# Mutations in a minibinder designed against Elsinoe 5-hydroxyisourate hydrolase

The surface covered by the binder was the C-terminal β-strand of 5-hydroxyisourate hydrolase from Elsinoe, together with neighboring strand residues and several aromatic side chains in nearby loops. The binder was a 77-residue miniprotein.

Target sequence: MTSENRPFITCHVLDQTRGKPASSVPVTLQLVEPANTFDATFTAQTDDNGRVSAWTQSITPQDVVYRIQKDGAVPGTEKLKWRIVFETEKYWKGTQTESFYPEVEIKFYTDLAQTHFHVPLLLGPWGFTTYRGS

Starting binder sequence: RRLVRTFTARGESTTLTVPADSAASVRAPTRDGRILELATQRRPRPGESDAEVFADLDRTLRHVADENMDAWSTRTV

Structure prediction before any mutation:
Amino acid sequence: MTSENRPFITCHVLDQTRGKPASSVPVTLQLVEPANTFDATFTAQTDDNGRVSAWTQSITPQDVVYRIQKDGAVPGTEKLKWRIVFETEKYWKGTQTESFYPEVEIKFYTDLAQTHFHVPLLLGPWGFTTYRGS
Amino acid sequence: RRLVRTFTARGESTTLTVPADSAASVRAPTRDGRILELATQRRPRPGESDAEVFADLDRTLRHVADENMDAWSTRTV
Repeated sequence: MTSENRPFITCHVLDQTRGKPASSVPVTLQLVEPANTFDATFTAQTDDNGRVSAWTQSITPQDVVYRIQKDGAVPGTEKLKWRIVFETEKYWKGTQTESFYPEVEIKFYTDLAQTHFHVPLLLGPWGFTTYRGS
Repeated sequence: RRLVRTFTARGESTTLTVPADSAASVRAPTRDGRILELATQRRPRPGESDAEVFADLDRTLRHVADENMDAWSTRTV
């Protein structure tokens, strides 16, 4: 098998209070390094399974990576830095739950060798856990 | 008091220690030979005991460990 048929960057939000997916969570994904990259902000909401598997913009995060490579703008570390922000307070307000954090921000790296990166968020109103395999 | 979680995979053990009112992170080998990078943050609710916080954290971390590790254990110190 020469490639995976998965989107380049996905995420999943699980509501730890209910043991269920957290749906309709607004999510923003942005390339942070290299800095000042055009058209590198992506938005979506989590679906009924608590997932974002596609972003609403006409270009994809992977398209931006291809452009960076073509333009010779890859950082010397060969890693790209991203920021993903989950607007979690909006989710908790919809469930009439008091929460501590207005949002959850996770910064992570992608490398040029892998074709899929997944950002899980195990979400409570007063805490969160994230993890990834590398 | 602190929660101590040990993750075991491929014969290696890695320990994560979490205070009730702060953040912790760990890099641990996984069952499939990759590295799990985990970060957790928990703020106690007003009046919440350490035991209640640790039970919540244990439930969350168990979910991650079941998906990624050969074995795990938890204790409070």

In the starting model, the binder's fourth strand and the following loop ran alongside the target strand. Binder I35, E37, A39, Q41 and R43 formed backbone hydrogen bonds with target S134, R132, T130, F128 and W126, respectively, while the binder's helix lay over target Q16, L122, T129 and Y131.

All structures and all gains or losses in binding were computed, and none was checked by experiment. Each variant carried binder mutations made on the best design so far, called the baseline.

(1) L36R replaced a strand leucine that rested against target Y131, and P46F replaced a loop proline that touched target W126. The variant was predicted to bind far more weakly and was discarded. No reliable binding arrangement emerged. A charge at a hydrophobic contact or the loss of proline's rigidity could have been responsible.

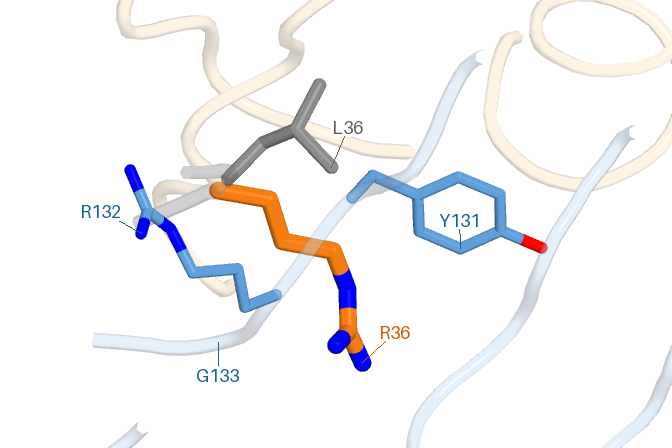
Binder L36R near target Y131, R132 and G133, with the old side chain in gray, the new one in orange and target residues in blue. Only one of the repeated predictions is pictured each time, with dashes for its possible hydrogen bonds; the text goes by what most predictions agree on, which may be fewer bonds.

(2) E37R and L38S altered adjacent strand positions. E37 had formed a salt bridge with target R132 and a hydrogen bond to target S134, while L38 lay against target T129 and Y131. Computed binding went down sharply, and the baseline was kept. The binder could not be placed with confidence. Arginine may have repelled target R132, and serine would have offered little of leucine's nonpolar surface.

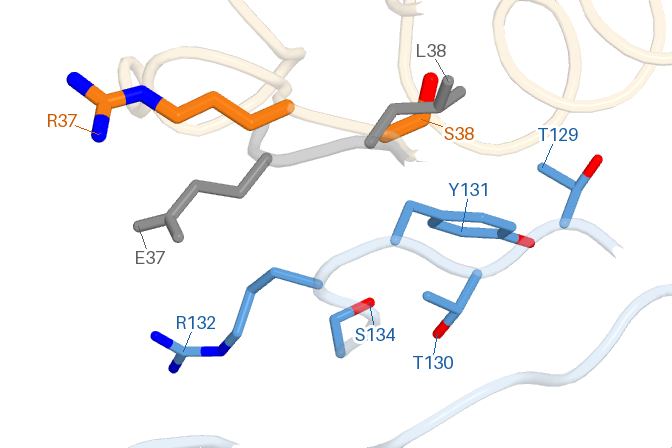
Binder E37R and L38S beside target T129, Y131, R132 and S134.

(3) T40I removed a strand threonine that hydrogen-bonded to target T129 and the F128 backbone, and R43S shortened a loop residue lying against target F100 and W126. The pair was strongly disfavored by the calculation and was dropped. I40 still touched T129 but made neither hydrogen bond. S43 retained the F100 contact and its backbone bond to W126, lost the packing against W126, and gained a hydrogen bond to target Y101. Binder R34 also reached target S134. These gains apparently did not offset the missing threonine hydroxyl or the shorter loop side chain.

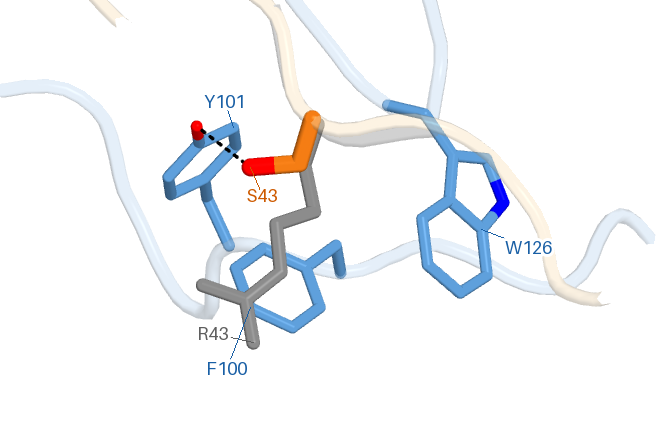
Binder R43S with target F100, Y101 and W126.

(4) A39H enlarged a strand residue whose backbone paired with target T130, and V64A trimmed a helix residue touching target Y131. Predicted binding was essentially unchanged, so the baseline stood. H39 kept the backbone bond and added contact with target F128, while A64 still reached Y131. Either both positions were tolerant or a gain and a loss cancelled.

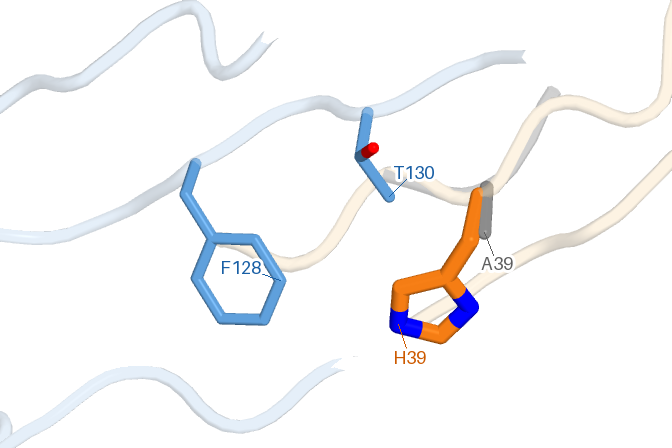
Binder A39H with target F128 and T130.

(5) Q41Y and E67W introduced two aromatic side chains. Strand residue Q41 had contacted target Y101 and F128, hydrogen-bonding to the former, and helix residue E67 had hydrogen-bonded to target Y131. The variant scored far below the baseline and was set aside. Its position on the target was uncertain, and crowding by either ring was one possible cause.

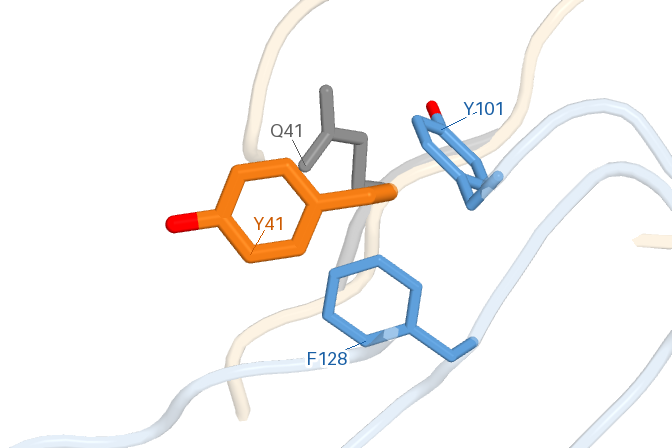
Binder Q41Y with target Y101 and F128.

(6) E37D shortened the acidic strand residue that engaged target R132 and S134, and P44A replaced a loop proline that only grazed target W126. Predicted binding was improved, and this variant became the baseline. D37 kept the backbone bond to R132 but lost both the salt bridge and the S134 hydrogen bond, while A44 remained peripheral. The contacts did not explain the gain.

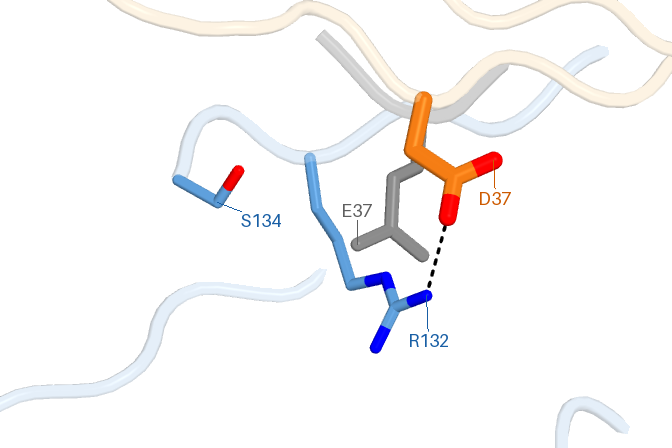
Binder E37D with target R132 and S134.

(7) Q41V replaced the glutamine that hydrogen-bonded to target Y101 and lay against target F128. N68F replaced a helix asparagine at the fringe of target Y131. The calculation strongly disfavored the combination, which was not retained. No dependable model of the complex was obtained, so the loss could not be traced to either side chain.

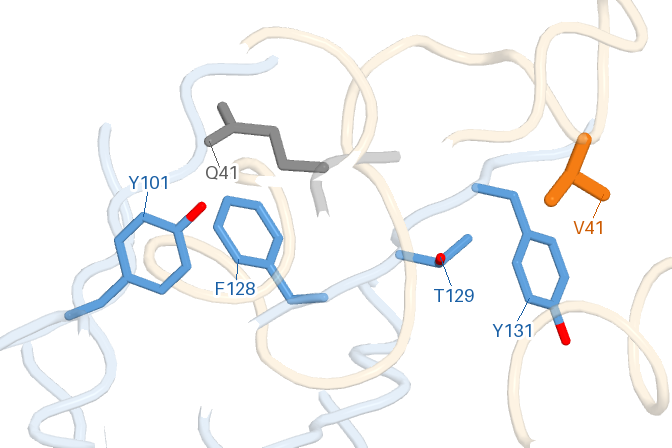
Binder Q41V laid onto the earlier design's pose, with target Y101, F128, T129 and Y131.

(8) Q41V, at the same site beside target Y101 and F128, was next paired with R5F, at a first-strand position with no persistent target contact. This variant was predicted to bind more tightly, and both mutations were carried forward. V41 nestled against both target rings and kept the backbone bond to F128, while F5 made no lasting contact. Binder R43 gained contact with Y101, and binder T40 lost its bond to the F128 backbone. Valine's strand preference and compact nonpolar shape plausibly suited the site, but variant 7 indicated that the result depended on the accompanying mutation.

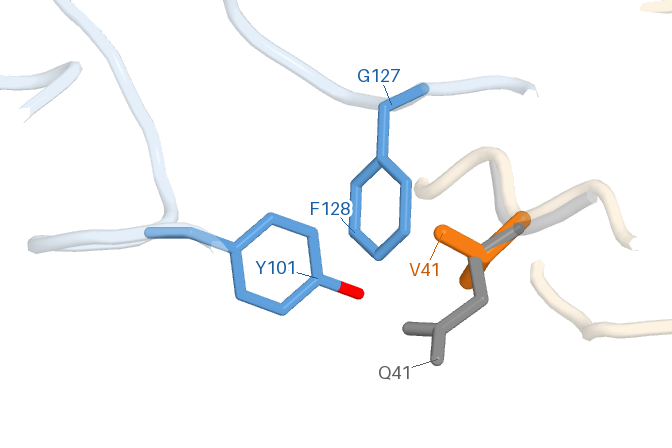
Binder Q41V with target Y101, G127 and F128.

(9) V41L lengthened the side chain against target Y101 and F128, and R45L replaced a loop arginine resting on target W126. Predicted binding was greatly reduced, and neither mutation was kept. The binder adopted no well-defined placement. Leucine may have fitted the aromatic site less well than β-branched valine, or the loop may have needed arginine's long contact with the tryptophan ring.

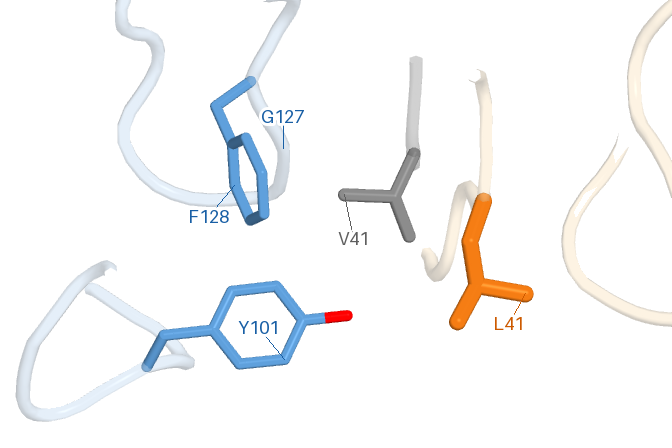
Binder V41L laid onto the earlier design's pose, with target Y101, G127 and F128.

(10) R43E reversed the charge of a loop residue touching target F100 and Y101, and P46V replaced the proline against target W126. Computed binding went down, leaving the baseline in place. E43 preserved the arginine's contacts, whereas V46 no longer held against W126, although binder R42 now touched that ring. The lost proline contact was a plausible cause, as was the poorer match of a carboxylate to aromatic faces.

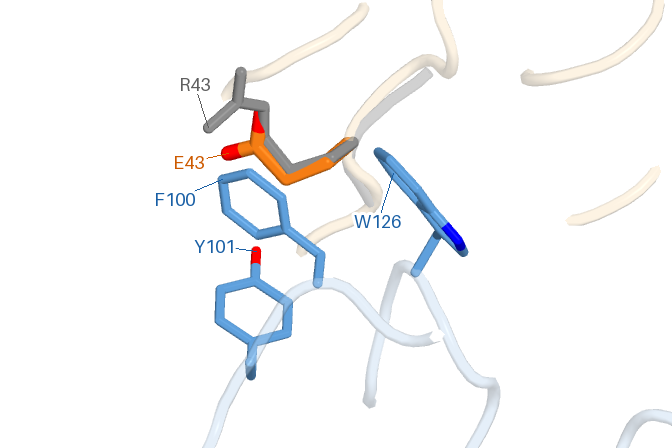
Binder R43E with target F100, Y101 and W126.

(11) L36F enlarged the leucine on target Y131, and D37I removed the charge from the residue paired with the backbone of target R132. The variant scored below the baseline and was rejected. I37 maintained the backbone bond, but F36 only skimmed target Y131, R132 and G133. The rigid ring probably fitted less closely than leucine, and removing an acid near R132 may have added to the cost.

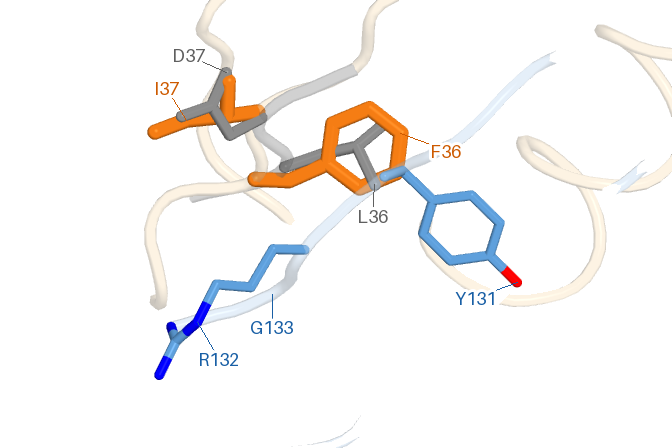
Binder L36F and D37I with target Y131, R132 and G133.

(12) A39P and T40I changed the middle of the binder strand, where A39 paired with target T130 and T40 hydrogen-bonded to target T129. The variant was predicted to bind much more weakly and was dropped. No trustworthy complex was modelled. Proline lacks an amide hydrogen and probably interrupted strand pairing, while isoleucine again removed the threonine hydroxyl.

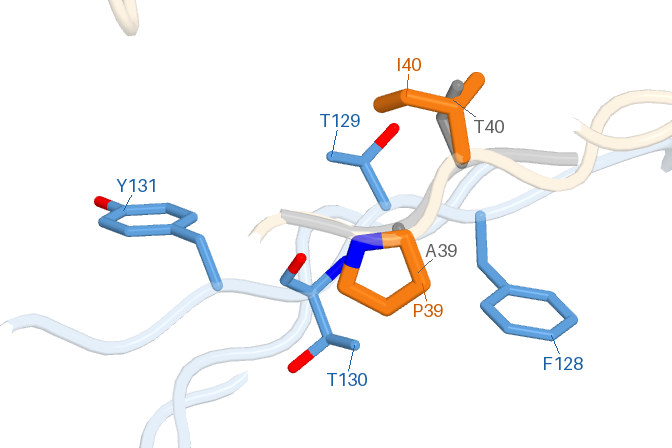
Binder A39P and T40I laid onto the earlier design's pose, with target F128, T129, T130 and Y131.

(13) S22G altered a third-strand residue with no stable target contact, and N68F again replaced the asparagine that brushed target Y131. The calculation favored this variant, which became the baseline. F68 lay against target Y131 and G133, while G22 stayed out of the interface. The ring probably extended the helix's nonpolar coverage, using the room beside the target glycine. Its effect was not isolated, however, and the contacts did not explain the contrast with variant 7, which lacked only R5F and S22G.

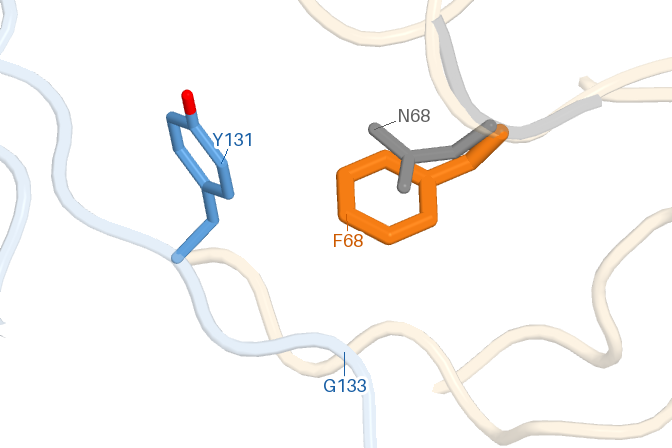
Binder N68F with target Y131 and G133.

(14) R59K exchanged a helix residue that had no consistent target contact, and F68L removed the ring lying on target Y131 and G133. Computed binding fell steeply, and the baseline was retained. The binding geometry was unresolved. Leucine may have substituted poorly for a flat ring, although earlier designs had docked with asparagine there, so loss of the ring was an incomplete explanation.

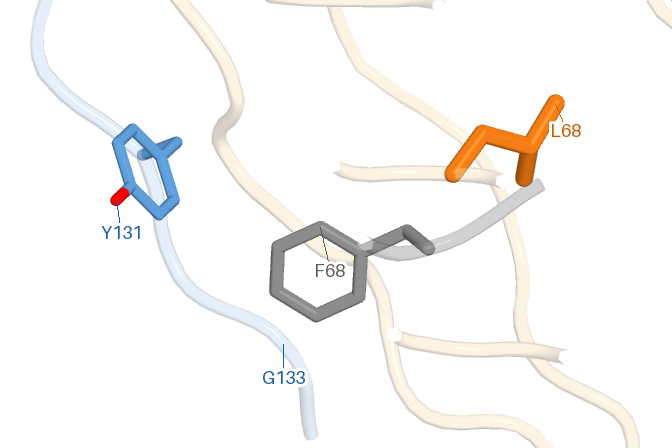
Binder F68L laid onto the earlier design's pose, with target Y131 and G133.

(15) L36A truncated the leucine against target Y131, and R42F replaced a strand arginine lying on target W126. The variant scored well below the baseline and was discarded. A36 lost Y131 and made only glancing contact with target R132 and G133, while F42 loosely bordered target W126 through T129. Weaker packing at both ends of the strand likely accounted for the large drop.

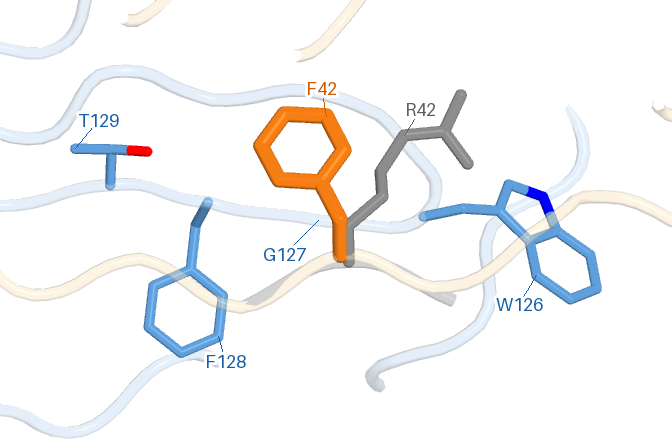
Binder R42F with target W126, G127, F128 and T129.

(16) L38F enlarged the strand leucine over target T129 and Y131, and R59W replaced the helix arginine that lacked a steady target partner. Predicted binding was much reduced, and the mutations were not adopted. F38 kept both contacts and W59 reached target Q16, but binder T60 lost target L122 and binder H63 lost target L14. Added bulk at either position may have pushed the helix away.

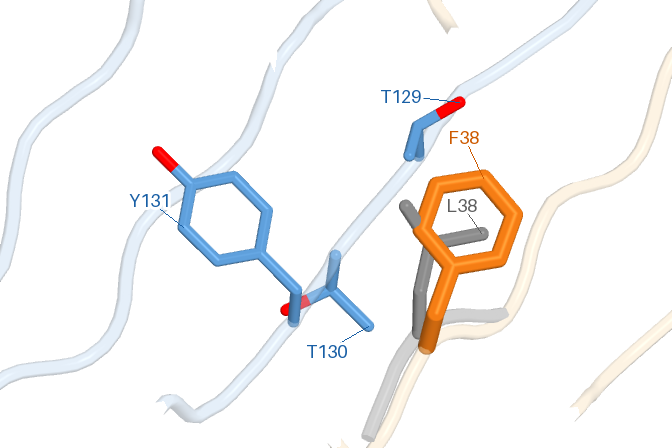
Binder L38F with target T129, T130 and Y131.

(17) T40N replaced the threonine that both touched and hydrogen-bonded to target T129, and V64L enlarged the helix residue on target Y131. The variant was disfavored by the calculation and was not kept. N40 retained the hydrogen bond without the packing. L64 added contact with target L122, but binder T60 and H63 both lost that residue, and H63 also lost target L14. Leucine may have displaced its helix neighbors, while asparagine lacked threonine's methyl group.

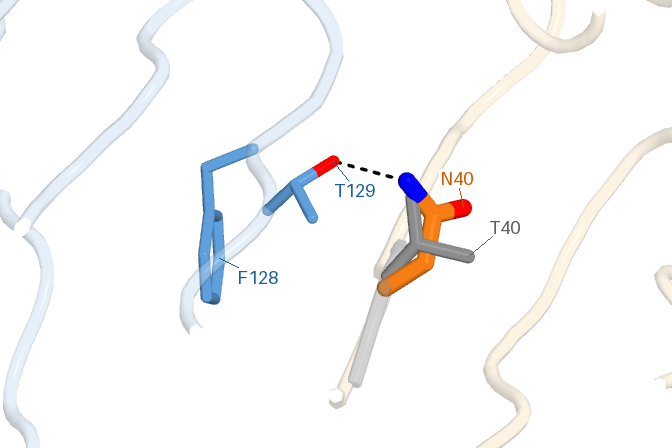
Binder T40N with target F128 and T129.

The best design overall was variant 13, which carried R5F, S22G, E37D, Q41V, P44A and N68F. It was predicted to bind far more tightly than the starting design, and its interface was modelled with confidence.

Final binder sequence: RRLVFTFTARGESTTLTVPADGAASVRAPTRDGRILDLATVRRARPGESDAEVFADLDRTLRHVADEFMDAWSTRTV

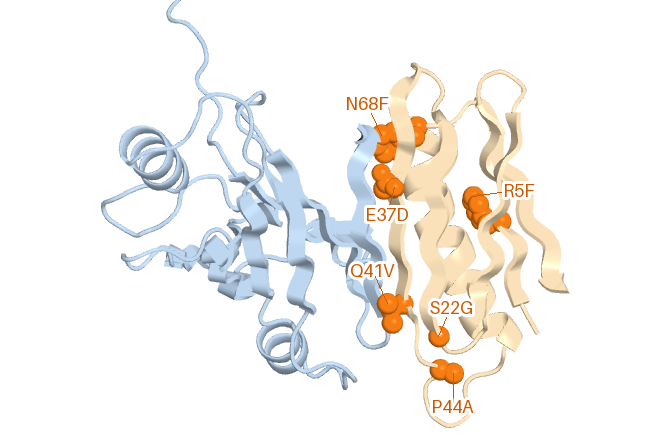
The final complex, with the target in pale blue, the binder in pale orange and side chains differing from the start as orange spheres.

Taken together, the predictions favored an unbroken binder strand pairing with target W126 through S134 by way of binder positions 35, 37, 39, 41 and 43. Along it, they favored leucines at 36 and 38 against target Y131, an acidic residue at 37 even without a salt bridge, and threonine at 40 to give target T129 both a hydrogen bond and packing. Compact valine at 41 suited target Y101 and F128 in the final sequence context. Binder arginines at 42, 43 and 45 and proline at 46 covered target F100, Y101 and W126.

On the binder helix, the favored arrangement placed T60 and H63 over target L122, a small nonpolar residue at 64, and phenylalanine at 68 over target Y131 and G133. Disfavored variants included those with proline in mid-strand, positive charge at 36 or 37, truncated leucines at 36 or 38, or extra bulk at 36, 38, 41 or 64. Because mutations were always made in pairs, these preferences for individual positions remained inferences.